A phenylalanine on a loop rich in acidic residues and prolines stands out at this site on the target, acetylglutamate kinase from Deinococcales. All structures and binding outcomes described here are computed, and none comes from an experiment.

Target sequence: MIVKYGGNAMKNPQLRRTVARELAELRTDTELVVVHGGGPFIERELDLRGLKSEFIRGLRVTTPEAMQVVEMALGKVNKELSRDIGQAVGLMGHDCQLIVAEALGGELGRVGRVVGINADLLRTLLGVQLTPVVGCVGLDRQGEALNINADTVAGAVAGALGQGVIFLTDVEGVYRAFPDPASLAPELSRQDAEEGIEAGWISGGMVPKVRAALDALERGATFATIASGMQAGVVRRAAAGQSGTRVVP

Starting 90-residue minibinder: SIFAGFSPEEMKRLIDALFMMSFEEIDELADKYAAELKAEGFKDIDELKAELEKAFERYKNSDDFDDDPDEEFAARVALAKLLWYIAKKL

Computed backbone of the complex, before any changes:
Amino acid sequence: MIVKYGGNAMKNPQLRRTVARELAELRTDTELVVVHGGGPFIERELDLRGLKSEFIRGLRVTTPEAMQVVEMALGKVNKELSRDIGQAVGLMGHDCQLIVAEALGGELGRVGRVVGINADLLRTLLGVQLTPVVGCVGLDRQGEALNINADTVAGAVAGALGQGVIFLTDVEGVYRAFPDPASLAPELSRQDAEEGIEAGWISGGMVPKVRAALDALERGATFATIASGMQAGVVRRAAAGQSGTRVVP
Amino acid sequence: SIFAGFSPEEMKRLIDALFMMSFEEIDELADKYAAELKAEGFKDIDELKAELEKAFERYKNSDDFDDDPDEEFAARVALAKLLWYIAKKL
Repeated sequence: MIVKYGGNAMKNPQLRRTVARELAELRTDTELVVVHGGGPFIERELDLRGLKSEFIRGLRVTTPEAMQVVEMALGKVNKELSRDIGQAVGLMGHDCQLIVAEALGGELGRVGRVVGINADLLRTLLGVQLTPVVGCVGLDRQGEALNINADTVAGAVAGALGQGVIFLTDVEGVYRAFPDPASLAPELSRQDAEEGIEAGWISGGMVPKVRAALDALERGATFATIASGMQAGVVRRAAAGQSGTRVVP
Repeated sequence: SIFAGFSPEEMKRLIDALFMMSFEEIDELADKYAAELKAEGFKDIDELKAELEKAFERYKNSDDFDDDPDEEFAARVALAKLLWYIAKKL
């Protein structure tokens, strides 16, 4: 099972420790690969260096200088999260070509898309009872670093392993009538999700989250769940299909 | 009303607190806000929504706000939940 952990849930140190403990507990039930973001930490480090953040289509414009900051910030988050989960090893695309990437080009700079995942590395680590913790930096064909959207990496890993993915986010799932709790959808087919976006009841900032789930399914993930990373006890329930919105083929 | 005078720091503290709350805890917090609003004679949910939006825009334009679309989305979700529960009690 793939769990993507990121967003504002990473800002709170106590919540980070809670999520790490829940991830360690989930590993007793199933194989686990953790994929993480680092947006708040990247933003802090850029600010300290007087580098402005700019976002285009939800992606951070990444100059060569900013890419060095991204690598350093994600490297630190990667090692801290691996330490906190325990029986884990921190990796990024540098490690045995774990994430092969290609620049998106244009005004985005050092931002890429996933071209390949080293699934054999991940299976080897899982086979010896280690949890891979993956930071979202890929390498292009020249060995140069690219900043990659963590949701895209999580979907690509799930596809490469033929497993499910859980996206831990700032919202409990997909609402049919936001914010009414009774309107949370426990499950959506791929077709339901696509129709929801087209019809407009999936709208605003929820659209990119649902599109990440659909992309994961297209890449070969067996399911893609959108669940809250902001509440205790969600990780194991989401893995069991008892929390969040599960998007299925 | 309550939100008309919120500083960017007060708004940030509210949003951060809401991120750590269950639905039941947000509902309990909404009881307190609703009681204060009733004590003031305040009944207009659309005016309350407008005040909250103005307070959020002051926070969004402050040094305390990261210019990240995902952070903005998360904050708007949290405030919308609080407003939903307050509205049910007025």

Binder helix 4 supplies much of the starting interface: F73 sits among target V171, G205, M206 and K209, V77 and A80 meet target F178, and K81 forms a salt bridge with target E172. Each trial modifies the reference, the best design so far. Substitutions always refer to the binder.

## Trial 1

D68N/K81E is predicted to weaken binding greatly. In the reference, D68 rests against target F55 and K81 pairs with target E172; the variant cannot be placed reliably. Repulsion between E81 and target E172 is a plausible cause, although D68N may contribute.

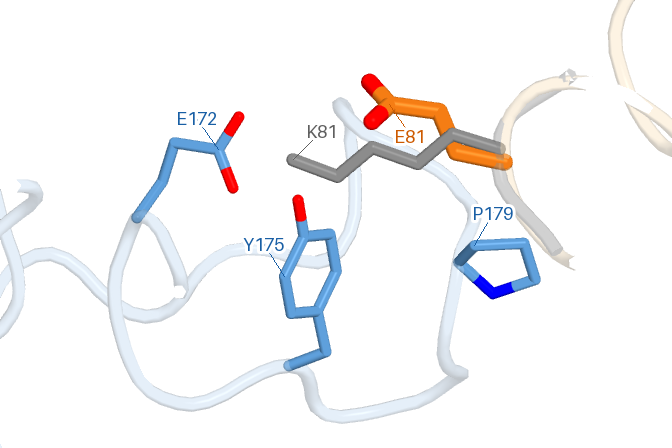
K81E overlaid on the reference pose near target E172, Y175 and P179, with the old side chain gray, the new one orange and target residues blue. In every panel, a dashed line is a polar contact in that particular model; the text goes by what most predictions agree on, which may be fewer bonds.

## Trial 2

Computed binding goes down with D67E/K81S. Position 67 loses its marginal contact with target F55. The binder adopts a different pose, with S81 against target P208, which suggests that the lost salt bridge to target E172 helps orient helix 4.

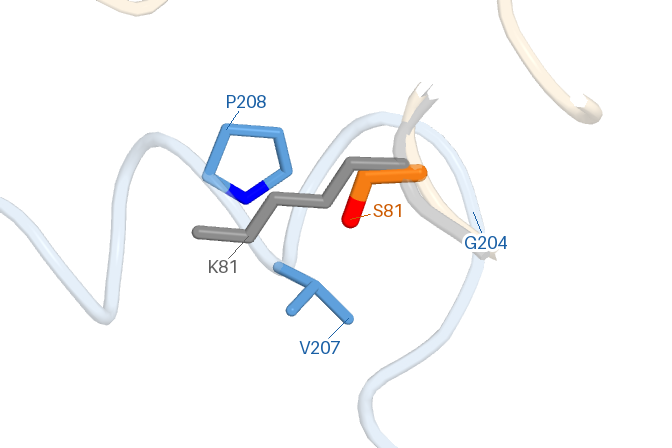
K81S near target G204, V207 and P208, with the old binder overlaid on the new pose.

## Trial 3

With A74Y/Y85I, predicted affinity falls sharply. Y74 keeps alanine's contact with target D170, reaches target V171 and hydrogen-bonds to target T169, while position 85 no longer grazes target P181. The pose shifts and binder F73 leaves target V171, so tyrosine may be too bulky here.

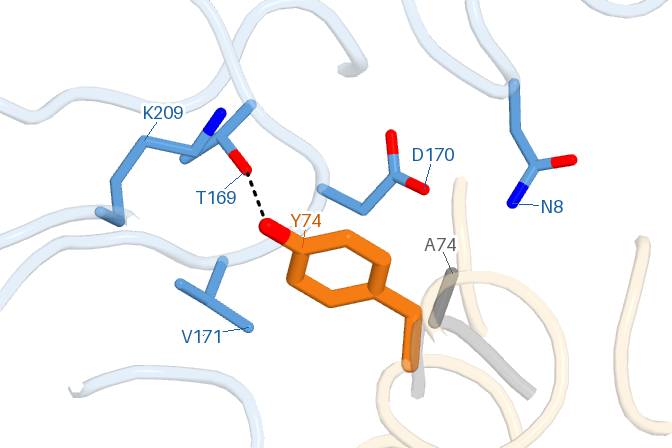
A74Y beside target T169, D170 and V171.

## Trial 4

F73N/A74T is predicted to be deleterious. The smaller, polar N73 retains target G205 but loses V171, M206 and K209. T74 adds a hydrogen bond to target D170, which apparently cannot make up for the lost nonpolar packing.

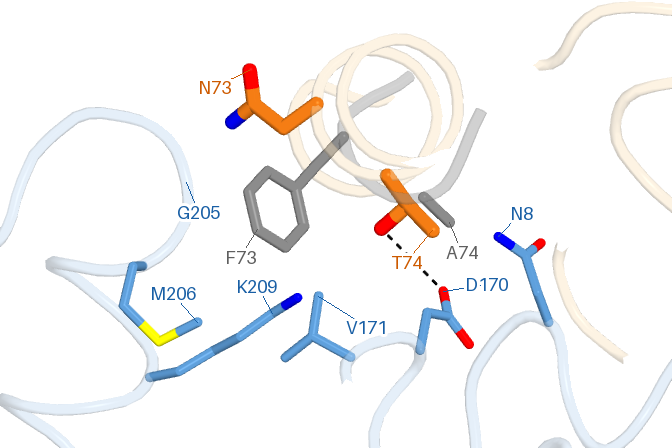
F73N/A74T among target D170, V171, G205, M206 and K209.

## Trial 5

S22Q/P69L is predicted to weaken binding. Position 22 trades a faint contact with target Q231 for a hydrogen bond to the backbone of target A232, while position 69 loses target F55. Proline's rigid ring may help seat the start of helix 4 against that aromatic side chain.

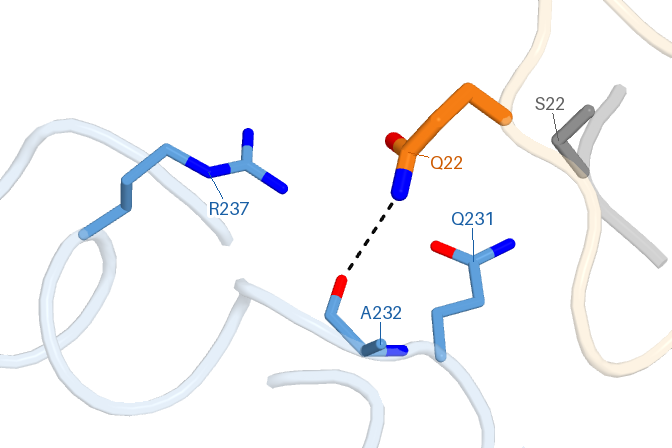
S22Q near target Q231, A232 and R237.

## Trial 6

Predicted affinity falls with E71D/F73M. D71 forms a salt bridge with target K11, which E71 only brushes. M73 keeps only target G205 from the phenylalanine's contacts, suggesting that a flexible hydrophobic chain is a poor replacement for the ring.

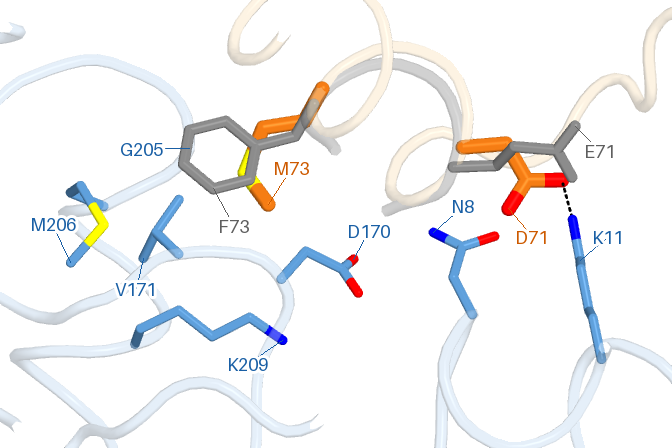
E71D/F73M with target K11, V171, G205, M206 and K209.

## Trial 7

For M21F/K81R, computed binding goes down. R81 preserves the salt bridge to target E172, and position 21 gives up only a marginal contact with target Q231. These small changes do not explain the decline.

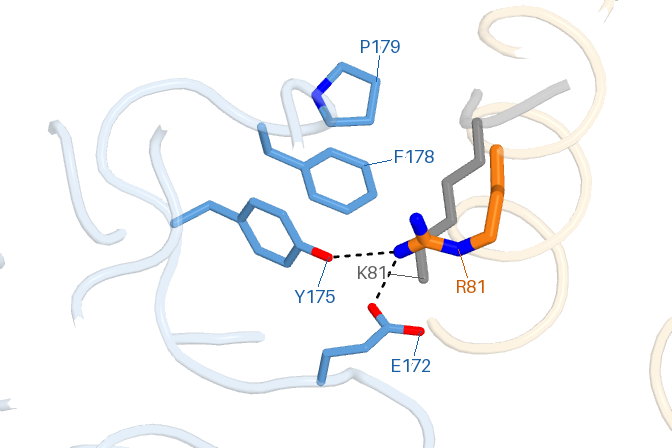
K81R beside target E172, Y175, F178 and P179.

## Trial 8

D66E/V77P is predicted to be strongly deleterious. Position 66 moves from acidic target E43 and D47 to a salt bridge with target K11. P77 keeps target F178 and adds V171, but binder D68 and F73 lose target F55 and V171, respectively. Proline lacks a backbone NH and may distort the middle of helix 4.

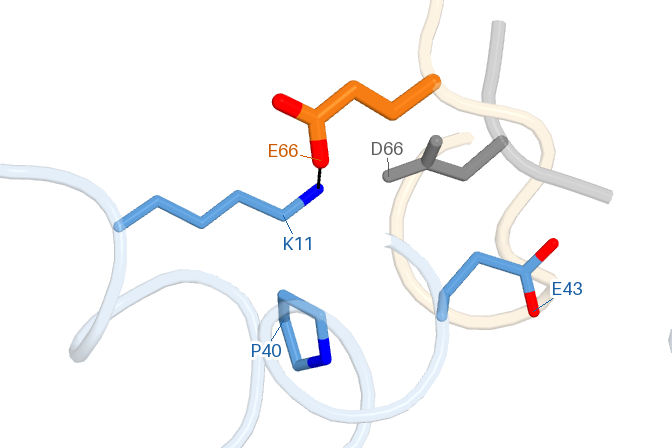
D66E near target K11, P40 and E43.

## Trial 9

P69M/Y85I lowers predicted affinity. Position 69 exchanges target F55 for G58, position 85 loses its light contact with target P181, and binder F23 leaves target E172. As in trial 5, losing the proline's fit against target F55 may be costly.

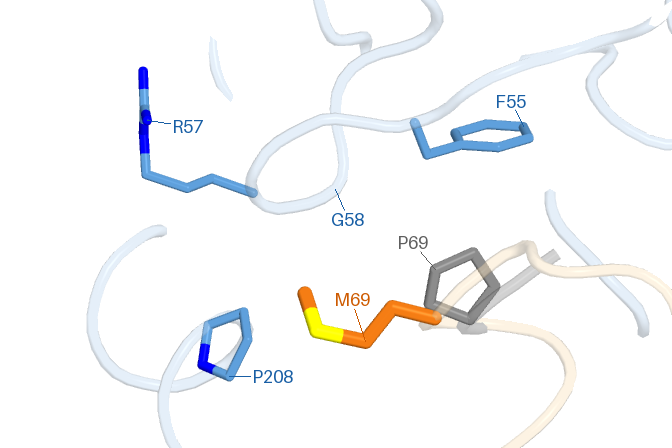
P69M near target F55, R57 and G58.

## Trial 10

D68E/E71D is predicted to be neutral, and the reference stays. Position 68 leaves target F55 and approaches the like-charged target E43, from which binder D66 withdraws. D71 again turns a faint contact with target K11 into a salt bridge, so gains and losses may cancel.

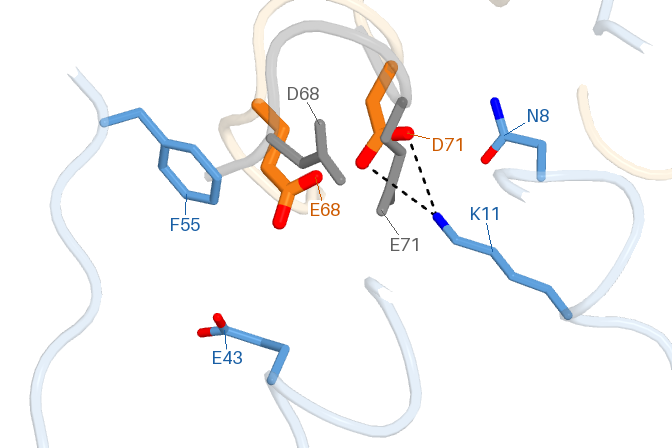
D68E/E71D with target N8, K11, E43 and F55.

## Trial 11

Computed binding is essentially unchanged by F19L/K81R, which is not carried forward. F19 lies against target N8 and M230, whereas L19 only skims target D170 and M230. R81 maintains the bridge to target E172. The ring at 19 appears dispensable, and arginine seems tolerable at 81 in this combination.

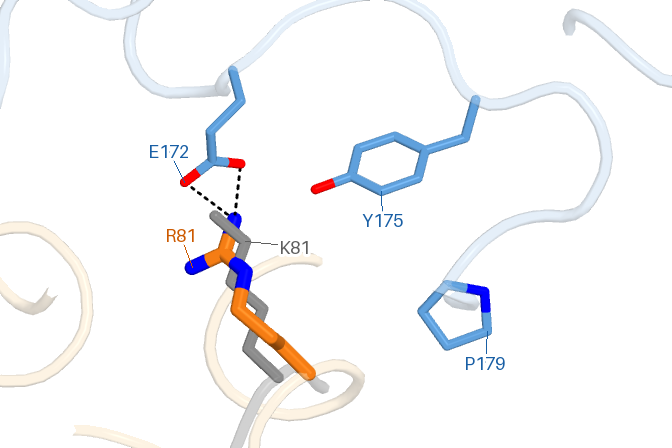
K81R near target E172, Y175 and P179.

## Trial 12

D67Y/E71W is predicted to weaken binding. Y67, like the aspartate, scarcely reaches target F55, while W71 makes firmer contact with target N8. Binder M20, D66 and D68 lose target N12, E43 and F55, respectively, perhaps because the bulky rings disturb their surroundings.

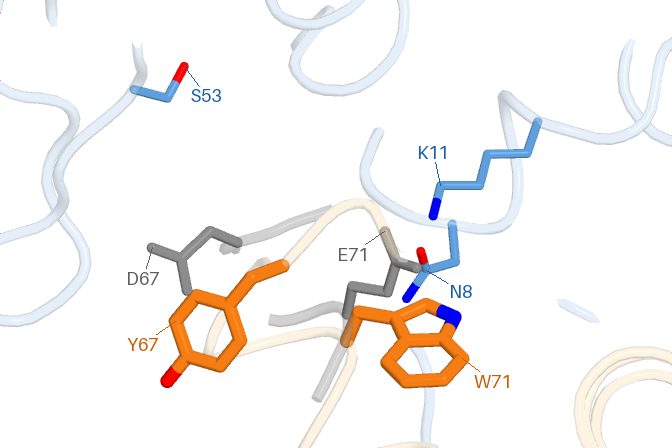
D67Y/E71W near target N8, K11 and S53.

## Trial 13

With F23D/P69D, computed binding goes down. Aromatic packing by F23 against target E172 and P181 gives way to a negative charge beside E172, and position 69 loses target F55. Both sites seem poorly suited to a short acidic side chain.

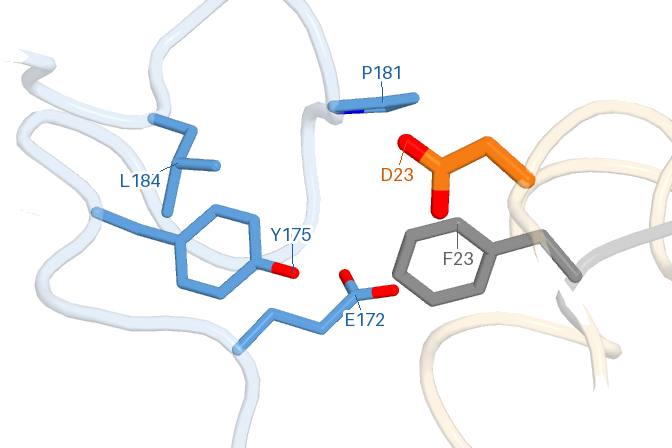
F23D beside target E172, Y175, P181 and L184.

## Trial 14

Predicted affinity falls steeply with F23D/F73D, and the model finds no dependable binding arrangement. The variant lacks both the ring beside target E172 and P181 and the ring beside target V171 and M206. Charge repulsion and the cost of burying a carboxylate probably compound the lost packing.

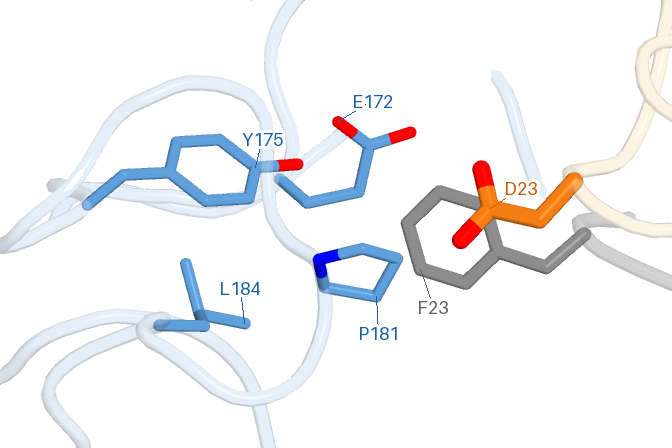
F23D with target E172, Y175, P181 and L184.

## Trial 15

F19L/W84Y is predicted to strengthen binding and becomes the reference. Y84 retains tryptophan's contacts with target P179 and D180 and adds P181, while L19 sits more loosely than F19 against target N8 and M230. Binder F23 gains target L184, and M21 gains a backbone hydrogen bond with target Q231, although that bond also appears in many unsuccessful variants.

Aromatic rings stack well on prolines, so tyrosine may fit this loop better. The neutral result for F19L/K81R supports that reading, but W84Y is not tested alone.

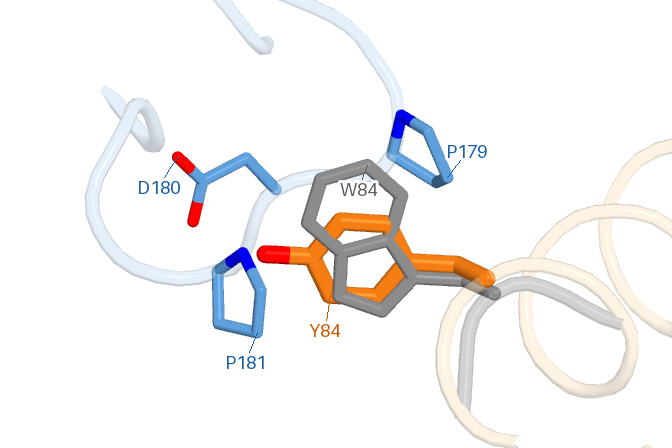
W84Y beside target P179, D180 and P181.

## Trial 16

S22E/E71H is predicted to be deleterious. In the current reference, E71 forms a salt bridge with target K11, whereas H71 merely grazes target N8 and K11. Closer contact between position 22 and target Q231 apparently does not offset the lost charge pair.

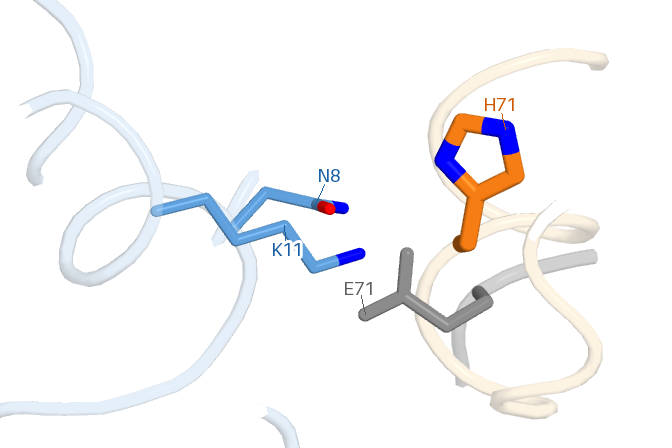
E71H near target N8 and K11.

## Trial 17

Predicted affinity rises with D67K/A80G, and both substitutions join the reference. K67 lies against target F55, which D67 hardly reaches. G80 loosens the contact with target F178, while binder V77 gains target V171. Lysine's long aliphatic stem may suit the aromatic surface, and glycine may let the helix settle differently; their contributions cannot be separated.

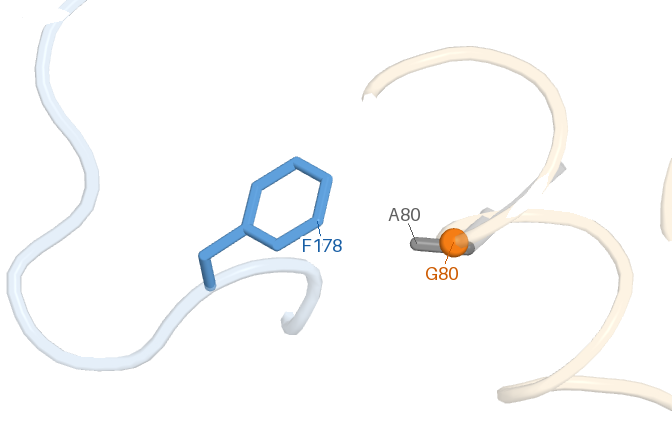
A80G beside target F178.

## Trial 18

D66K/D70N lowers computed binding. K66 replaces a like-charge approach to target E43 with salt bridges to target E43 and D47. However, N70 loses the aspartate's bridge to target K209, and binder K67 leaves target F55. These losses seem to outweigh the new charge pairs.

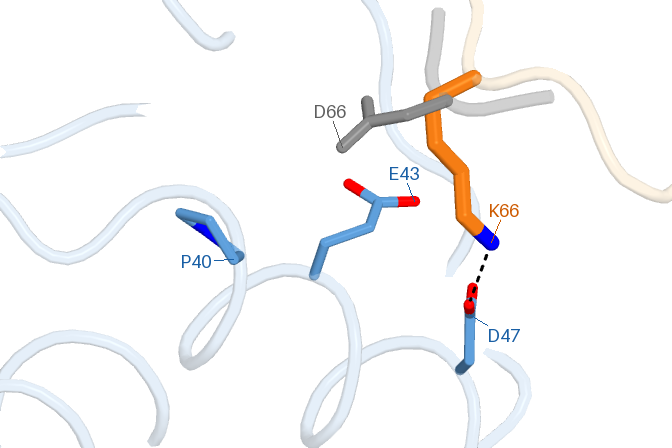
D66K near target P40, E43 and D47.

## The resulting design

The best design is that of trial 17, which carries F19L/D67K/A80G/W84Y. Its interface is modelled with confidence, and its predicted binding is far stronger than that of the starting design.

Final sequence: SIFAGFSPEEMKRLIDALLMMSFEEIDELADKYAAELKAEGFKDIDELKAELEKAFERYKNSDDFDKDPDEEFAARVALGKLLYYIAKKL

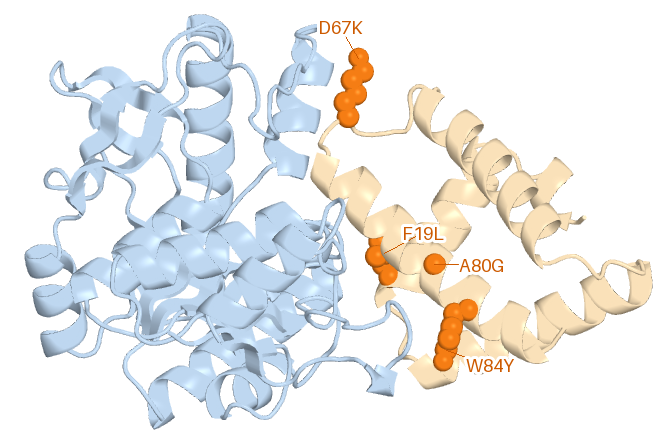
The final complex, with the target pale blue, the binder pale orange and side chains that differ from the start as orange spheres.

## What the target favors

Because substitutions come in pairs, preferences at single positions are inferences. The predictions favor aromatic and nonpolar packing, mostly from helix 4: F73 among target V171, G205, M206 and K209, V77 against target V171 and F178, and Y84 on target P179 and D180. From helix 2, F23 covers target E172, Y175 and P181. Binder P69 and K67 suit target F55, and small side chains at 74 and 80 suit the close approach to target D170 and F178.

Around this packing, the predictions favor complementary charges: a basic residue at 81 for target E172, and acidic residues at 70 and 71 for target K209 and K11. They disfavor acids at 23, 69, 73 or 81, loss of the ring at 73, a bulky residue at 74 and proline at 77. A new hydrogen bond or salt bridge is generally not predicted to repay the loss of these established contacts.